The starting design is an 80-residue minibinder that sits against a cell surface hydrolase from Leuconostoc carnosum, laying its first strand alongside a strand of the target.

Target sequence: MYYQMNHGSNDKLPKLEKQVNLAGHFDGIIGLDDKVNRNYFLKTGAPRYQNDSFRDLYQHRNNYPKKQVDILNIYGNLDDGTNSDGRVSNVSSRSLKYILQDRYHSYREIEIHGAMGQ

Starting binder: SLNPPPGTALISSLASIDGGPERILRKVIPLREFMRAIAAKVRADKARHPDRPTTPESMARYIMAVHDDVTAELAREARQ

Backbone model:
Amino acid sequence: MYYQMNHGSNDKLPKLEKQVNLAGHFDGIIGLDDKVNRNYFLKTGAPRYQNDSFRDLYQHRNNYPKKQVDILNIYGNLDDGTNSDGRVSNVSSRSLKYILQDRYHSYREIEIHGAMGQ
Amino acid sequence: SLNPPPGTALISSLASIDGGPERILRKVIPLREFMRAIAAKVRADKARHPDRPTTPESMARYIMAVHDDVTAELAREARQ
């Protein structure tokens, strides 16, 4: 999980940090985790299959700066039936929203269709 | 739901309209159009601050600003 702090600011006003994820894999990658290509979201928003990295991030979610980060989550979809960019499934990238619960200030997604390369 | 063609970006936001419950707003736009809007933000900033370097942080601000512009348009349309 990535954090970025404001450097050199002496302002009394809180400043919102910006976090951009490109093809983040918060619940595994294809080829290393056997269930990544069969994964899906439950009605609760949680991924059905959760790897060790996912569980570790979820367990420590309260280390994430509460309501201080605007998140943009960018990931790809090859539109080849895998629901992935060929390496990272959309479920793995989108799991960040569930991991962080309500800790982020704002959350947005961009899904790029076709290969974008990173 | 949507099956966007290759070369497009699916823009998704959670938004509350007129104090109502959060809704998912979605729009598919051509990737070139999205990238052109980012480039326009960069050019405008360079015109006002020609000596300021482009950094990963400033690029994140431009991309989010374009995303937020799309979301604001969708929110106005949803009020109809």

Binder residues G7, T8, L10 and S12 form backbone hydrogen bonds along target residues H113, E111 and E109. Binder I11 and F34 rest on target I110, and binder L31 meets target I112. The binder's second helix covers target L72 with I63, M64 and H67, while its D68 forms a salt bridge with target R108. All structures and binding outcomes here are computed, not measured.

## Mutant 1: L10V

If L10V is made, the binder is predicted to bind worse. Valine keeps the backbone hydrogen bond to target E111 but loses leucine's packing against it, probably because it is shorter. A new contact between binder N3 and target D79 does not compensate, and the start remains the working design.

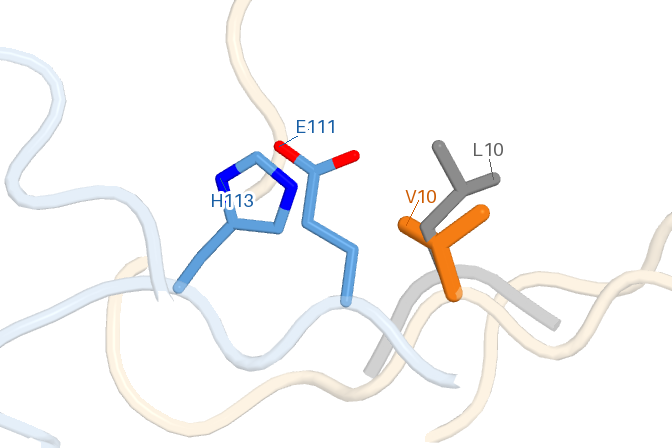
L10V beside target E111 and H113, with the old side chain gray, the new one orange and target residues blue. Dashes in these pictures mark polar contacts in a single prediction; a bond that most other predictions lack is treated as absent in the text.

## Mutant 2: E57L, I63F, M64N

Per the model, E57L, I63F and M64N together probably lower affinity sharply. Binder I63 and M64 covered target L72, with M64 also reaching K18 and R108, while binder E57 had no stable contact. The mutant cannot be placed reliably. A bulky ring and a polar amide may suit this greasy patch poorly, though their effects cannot be separated.

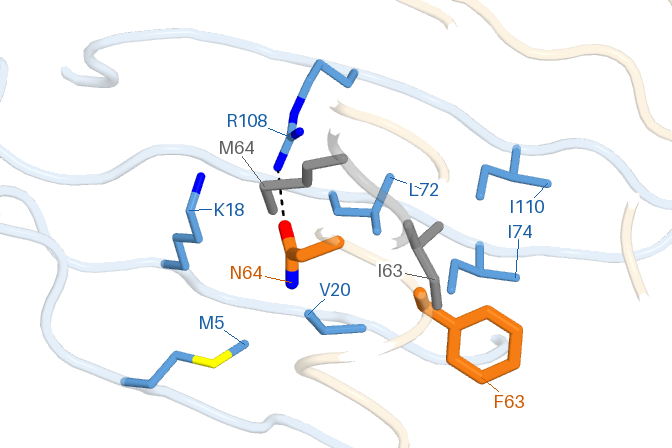
M64N and I63F near target K18, V20, L72 and R108.

## Mutant 3: P4L, L10F, S12P

Predicted engagement falls steeply with P4L, L10F and S12P. The original residues met target H113, E111 and E109 respectively, and now no convincing complex emerges. Proline is a plausible suspect, since it lacks the backbone NH used in strand pairing, but it is not tested alone.

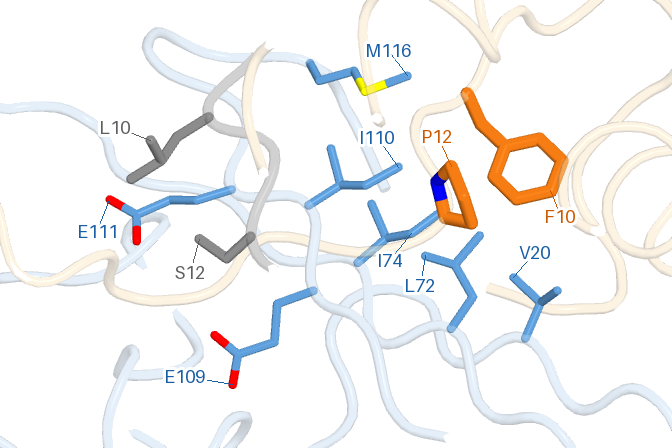
L10F and S12P, laid onto the earlier design's pose, near target E109, I110 and E111.

## Mutant 4: P5N, S12K, D68W

With P5N, S12K and D68W, the binder is expected to bind far worse, and its position becomes uncertain. Binder P5 only grazed target H113, but S12 paired with target E109 and D68 with target R108. Tryptophan cannot make that salt bridge to arginine, which may account for part of the loss.

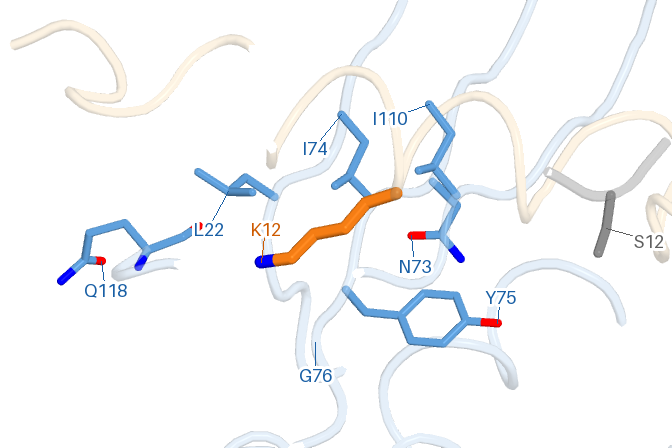
S12K, overlaid on the earlier design's pose, with target I74, Y75 and I110.

## Mutant 5: L31N

The model suggests that L31N alone greatly lowers affinity. Leucine on the binder's first helix lay against target I112, and with asparagine there is no dependable bound arrangement. The two side chains are similar in size, so placing a polar amide in a hydrophobic spot is the likelier problem.

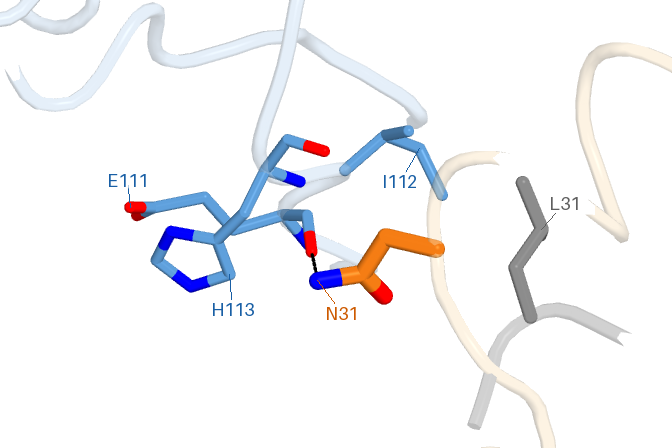
L31N near target E111, I112 and H113.

## Mutant 6: L31Y

Modelled engagement by the L31Y mutant drops sharply. Again the leucine that met target I112 is gone and the binder has no clear seat. Tyrosine offers plenty of nonpolar surface, but its bulk or its hydroxyl may be hard to accommodate.

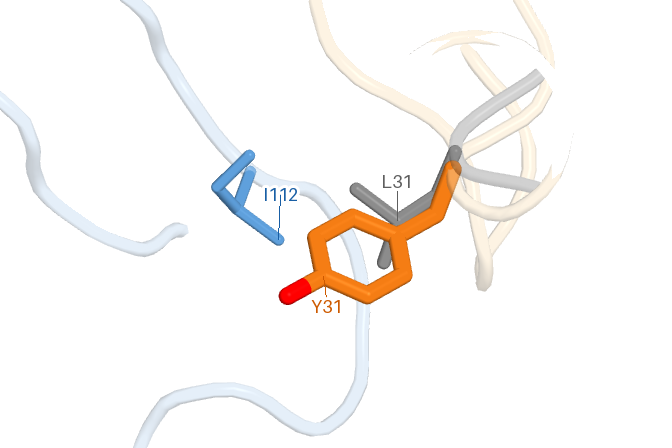
L31Y beside target I112.

## Mutant 7: E57D

If E57D is made, predicted binding is worse. The mutation shortens a side chain on the binder's second helix while keeping its charge. Neither residue holds a steady contact with the target, so the contacts do not explain the result.

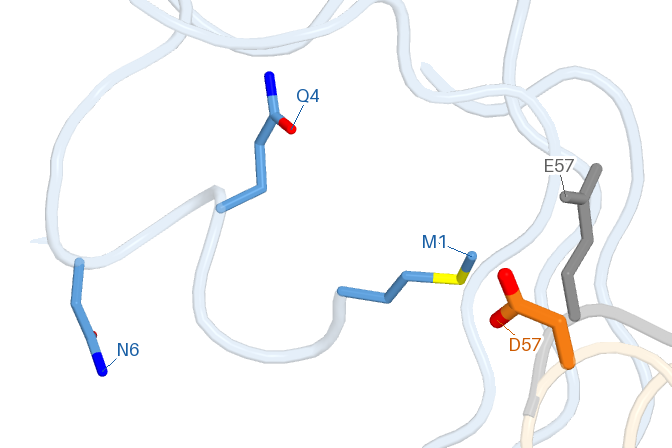
E57D with target M1, Q4 and N6.

## Mutant 8: L10I, L31Y, E57N

Per the model, L10I, L31Y and E57N probably cut affinity severely, leaving no trustworthy complex. They replace the leucines that touched target E111 and I112, plus a residue without a regular partner. L31Y was very costly alone and may suffice here, so we learn little about the other two.

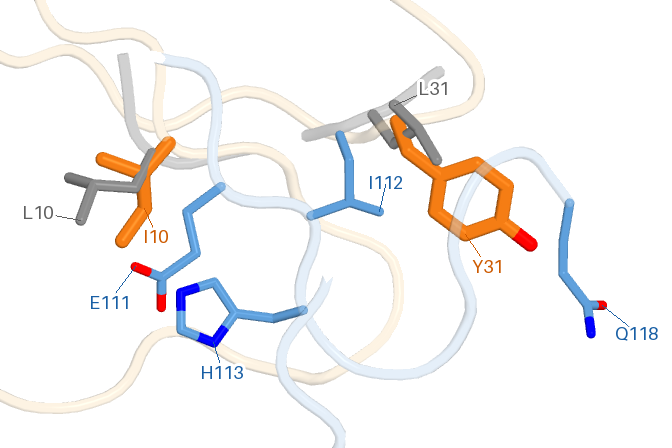
L10I and L31Y near target E111, I112 and H113.

## Mutant 9: A9V, L14F, A47R

Predicted engagement strengthens with A9V, L14F and A47R, and this becomes the working design. On the binder's first strand, A9 and L14 only brushed the target. Now V9 nestles against target I110 and I112, while F14 lies against target K97, Y107 and E109 and makes a backbone hydrogen bond with Y107. Binder E22 gains a salt bridge to target K97, and binder L31 loses its contact with I112.

Valine suits strands and adds nonpolar surface, and a phenylalanine ring can cover both an aromatic neighbor and the carbon stems of charged side chains. R47, on the first helix, has no lasting target contact, so the strand mutations are the likelier contributors, though none is isolated.

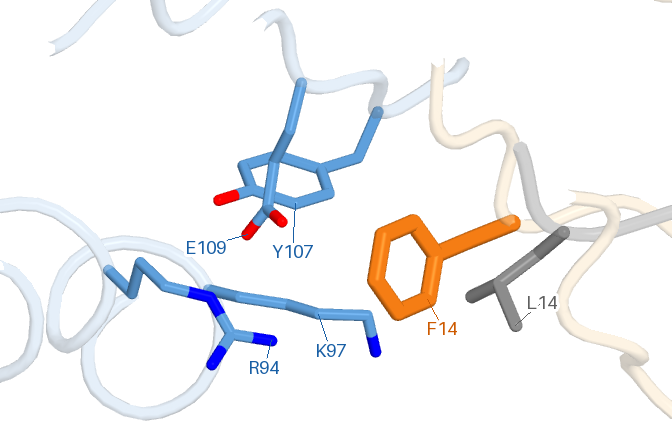
L14F among target R94, K97, Y107 and E109.

## Mutant 10: T8A, I11W, M64H

Make T8A, I11W and M64H, and the binder is expected to bind far worse. T8 paired with target H113, I11 touched I110, and M64 touched K18 and L72. The new contacts are too uncertain to read. Tryptophan may crowd the strand, and histidine may be too polar or rigid to replace methionine.

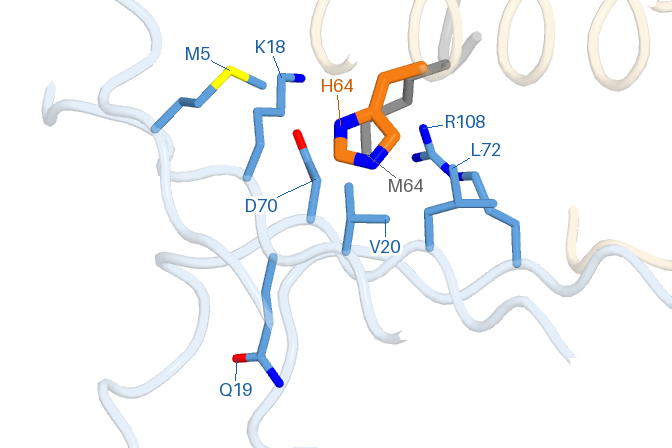
M64H, placed on the earlier design's pose, near target K18, D70, L72 and R108.

## Mutant 11: A75V

According to the model, A75V probably boosts affinity, and it joins the working design. Neither residue at this second-helix position touches the target consistently, although binder L10 regains its packing against target E111. Valine might settle the binder's own fold, but the contacts offer no direct explanation.

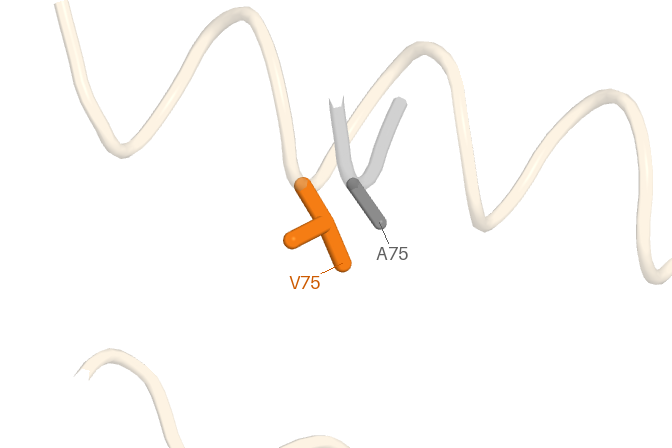
A75V, with no target residue close enough to draw.

## Mutant 12: V9T, F14Q, F34L

Computed engagement wanes drastically with V9T, F14Q and F34L, and no reliable binding mode remains. Binder V9 and F34 shared target I110, V9 also met I112, and F14 covered target K97, Y107 and E109. Each replacement is more polar or smaller, so the combined loss of hydrophobic packing is a reasonable explanation.

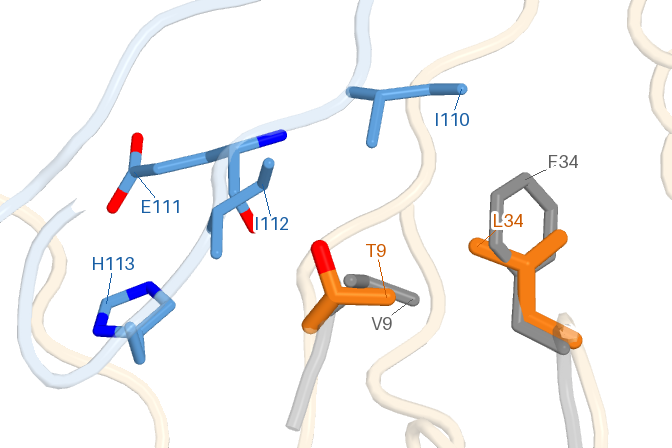
V9T and F34L, laid onto the earlier design's pose, near target I110 and I112.

## Mutant 13: S12T

If S12T is made, the binder is predicted to bind better, so the mutation is carried forward. Serine and threonine both make the backbone hydrogen bond with target E109. With the contacts unchanged, the gain may come from threonine's branched side chain, which favors an extended strand.

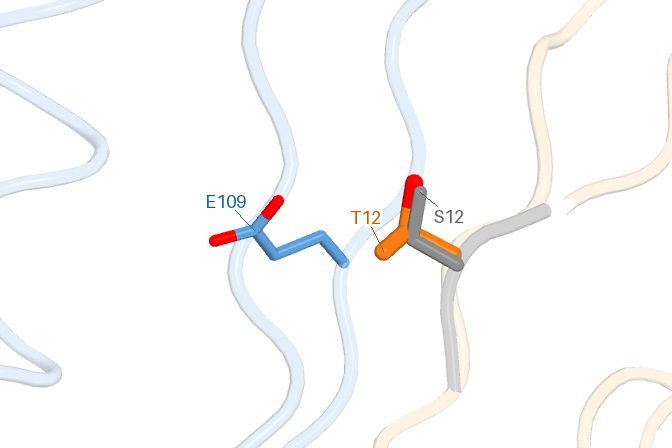
S12T beside target E109.

## Mutant 14: D51G

Per the model, D51G probably leaves affinity about the same, and it is not kept. This binder loop position has no steady target contact before or after, consistent with its tolerating the loss of a charged side chain.

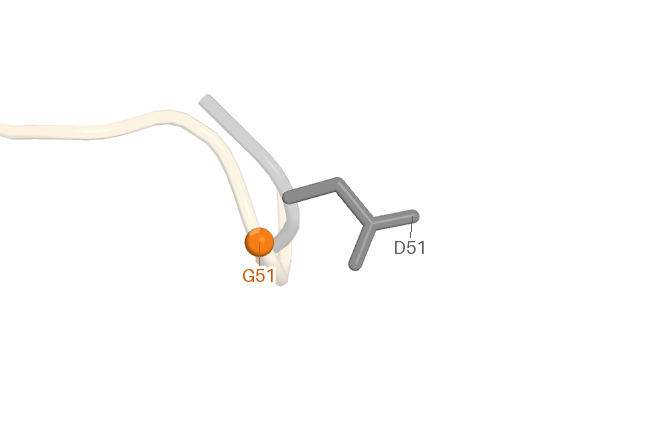
D51G, with no target residue within drawing range.

## Mutant 15: L31F

Predicted engagement by the L31F mutant persists essentially unchanged, and leucine stays. In the working design L31 no longer holds target I112, and phenylalanine finds no stable partner either. The contrast with asparagine and tyrosine could reflect a preference for purely nonpolar side chains, but those were tried on the starting design, where the contact still existed.

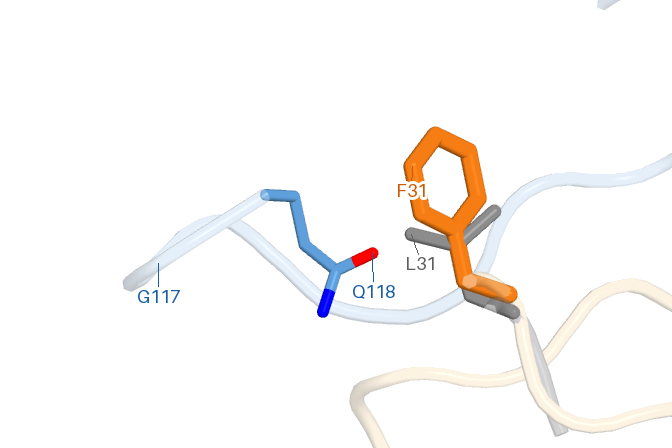
L31F near target G117 and Q118.

## Mutant 16: A15V, M35K, A60D

With A15V, M35K and A60D, the binder is expected to bind about equally well. Binder K35 adds a hydrogen bond to the backbone of target Q118, and D60 presses on target V20, which alanine only skimmed. Binder position 15 still lacks a regular partner. The extra contacts bring no net gain, and the set is not adopted.

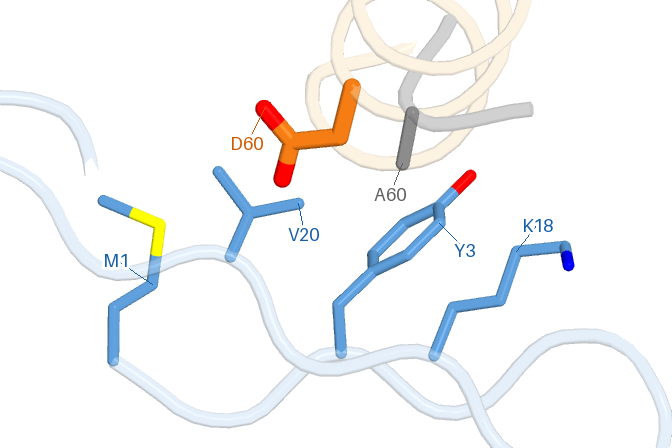
A60D near target Y3, K18 and V20.

## Mutant 17: R61Y

The model indicates that R61Y probably makes little difference to affinity. Arginine on the second helix just reached target K18. Tyrosine instead leans on target M5, and binder E57 picks up target Y3. These contacts near the start of the target chain seem to add little, and the working design keeps arginine.

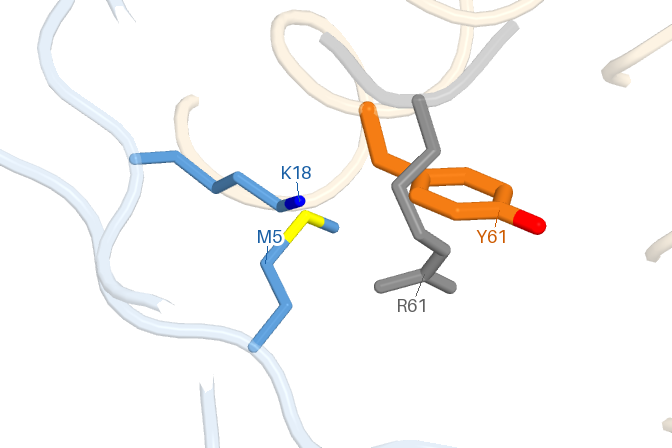
R61Y with target M5 and K18.

## Mutant 18: T12S, F14L, I29M

Modelled engagement weakens greatly with T12S, F14L and I29M, leaving the binder's placement unresolved. Two mutations undo earlier changes, removing the threonine opposite target E109 and the ring over K97, Y107 and E109. That fits a role for both, although I29M on the binder's second strand could contribute despite I29 having no steady target contact.

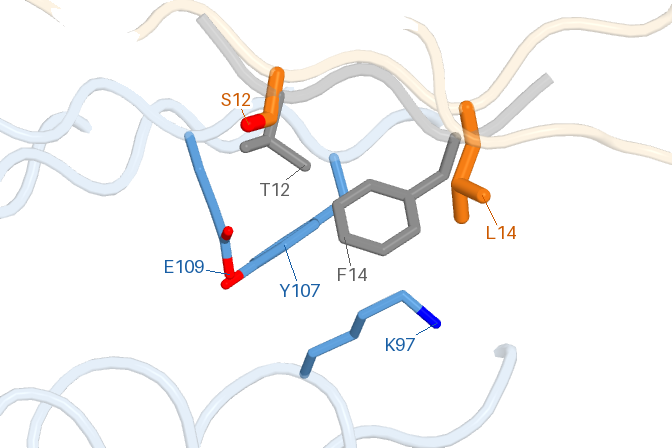
F14L and T12S near target K97, Y107 and E109.

## Mutant 19: P4L, G7Y, T8Q

If P4L, G7Y and T8Q are made, predicted binding is worse, and they are set aside. L4 loses proline's contact with target H113. Y7 trades a backbone hydrogen bond to H113 for packing against target H113 and G114, while Q8 keeps its backbone bond. Binder V9 also loses its hold on target I110 and I112, suggesting that this end of the strand sits less snugly.

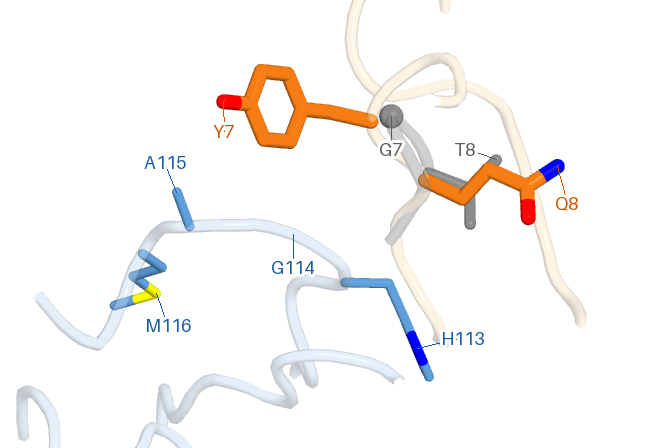
T8Q and G7Y near target H113 and G114.

## What this target wants

The best design is mutant 13, which carries A9V, S12T, L14F, A47R and A75V. It is predicted to bind far better than the start, with a confidently modelled interface.

Final binder: SLNPPPGTVLITSFASIDGGPERILRKVIPLREFMRAIAAKVRADKRRHPDRPTTPESMARYIMAVHDDVTAELVREARQ

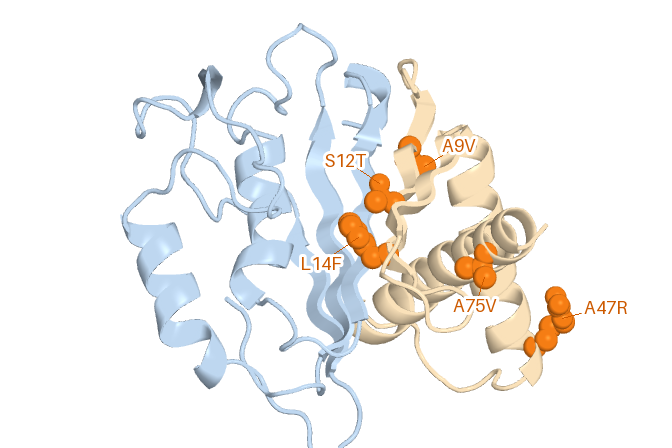
The final complex, with the target pale blue, the binder pale orange and side chains that differ from the start as orange spheres.

The predictions favor a binder strand that pairs its backbone with target E109, E111 and H113. Along it they prefer threonine to serine at position 12 and leucine to valine at 10, with P4, G7 and T8 left intact. Hydrophobic V9, I11 and F34 cover the target's I110 and I112 patch, and aromatic F14 extends the interface to target K97 and Y107, although the evidence for these comes from grouped mutations.

On the second helix, the favored design keeps nonpolar I63 and M64 over target L72, and H67 against target R108 and I110. Acidic D68 and E22 complement target R108 and K97.

The predictions argue against asparagine or tyrosine at binder position 31, aspartate at 57, and combinations that put proline in the pairing strand or polar or oversized side chains on the hydrophobic patches. Extra contacts at the rim bring no clear predicted benefit, so the strand pairing and the packing beside it are the features to protect first.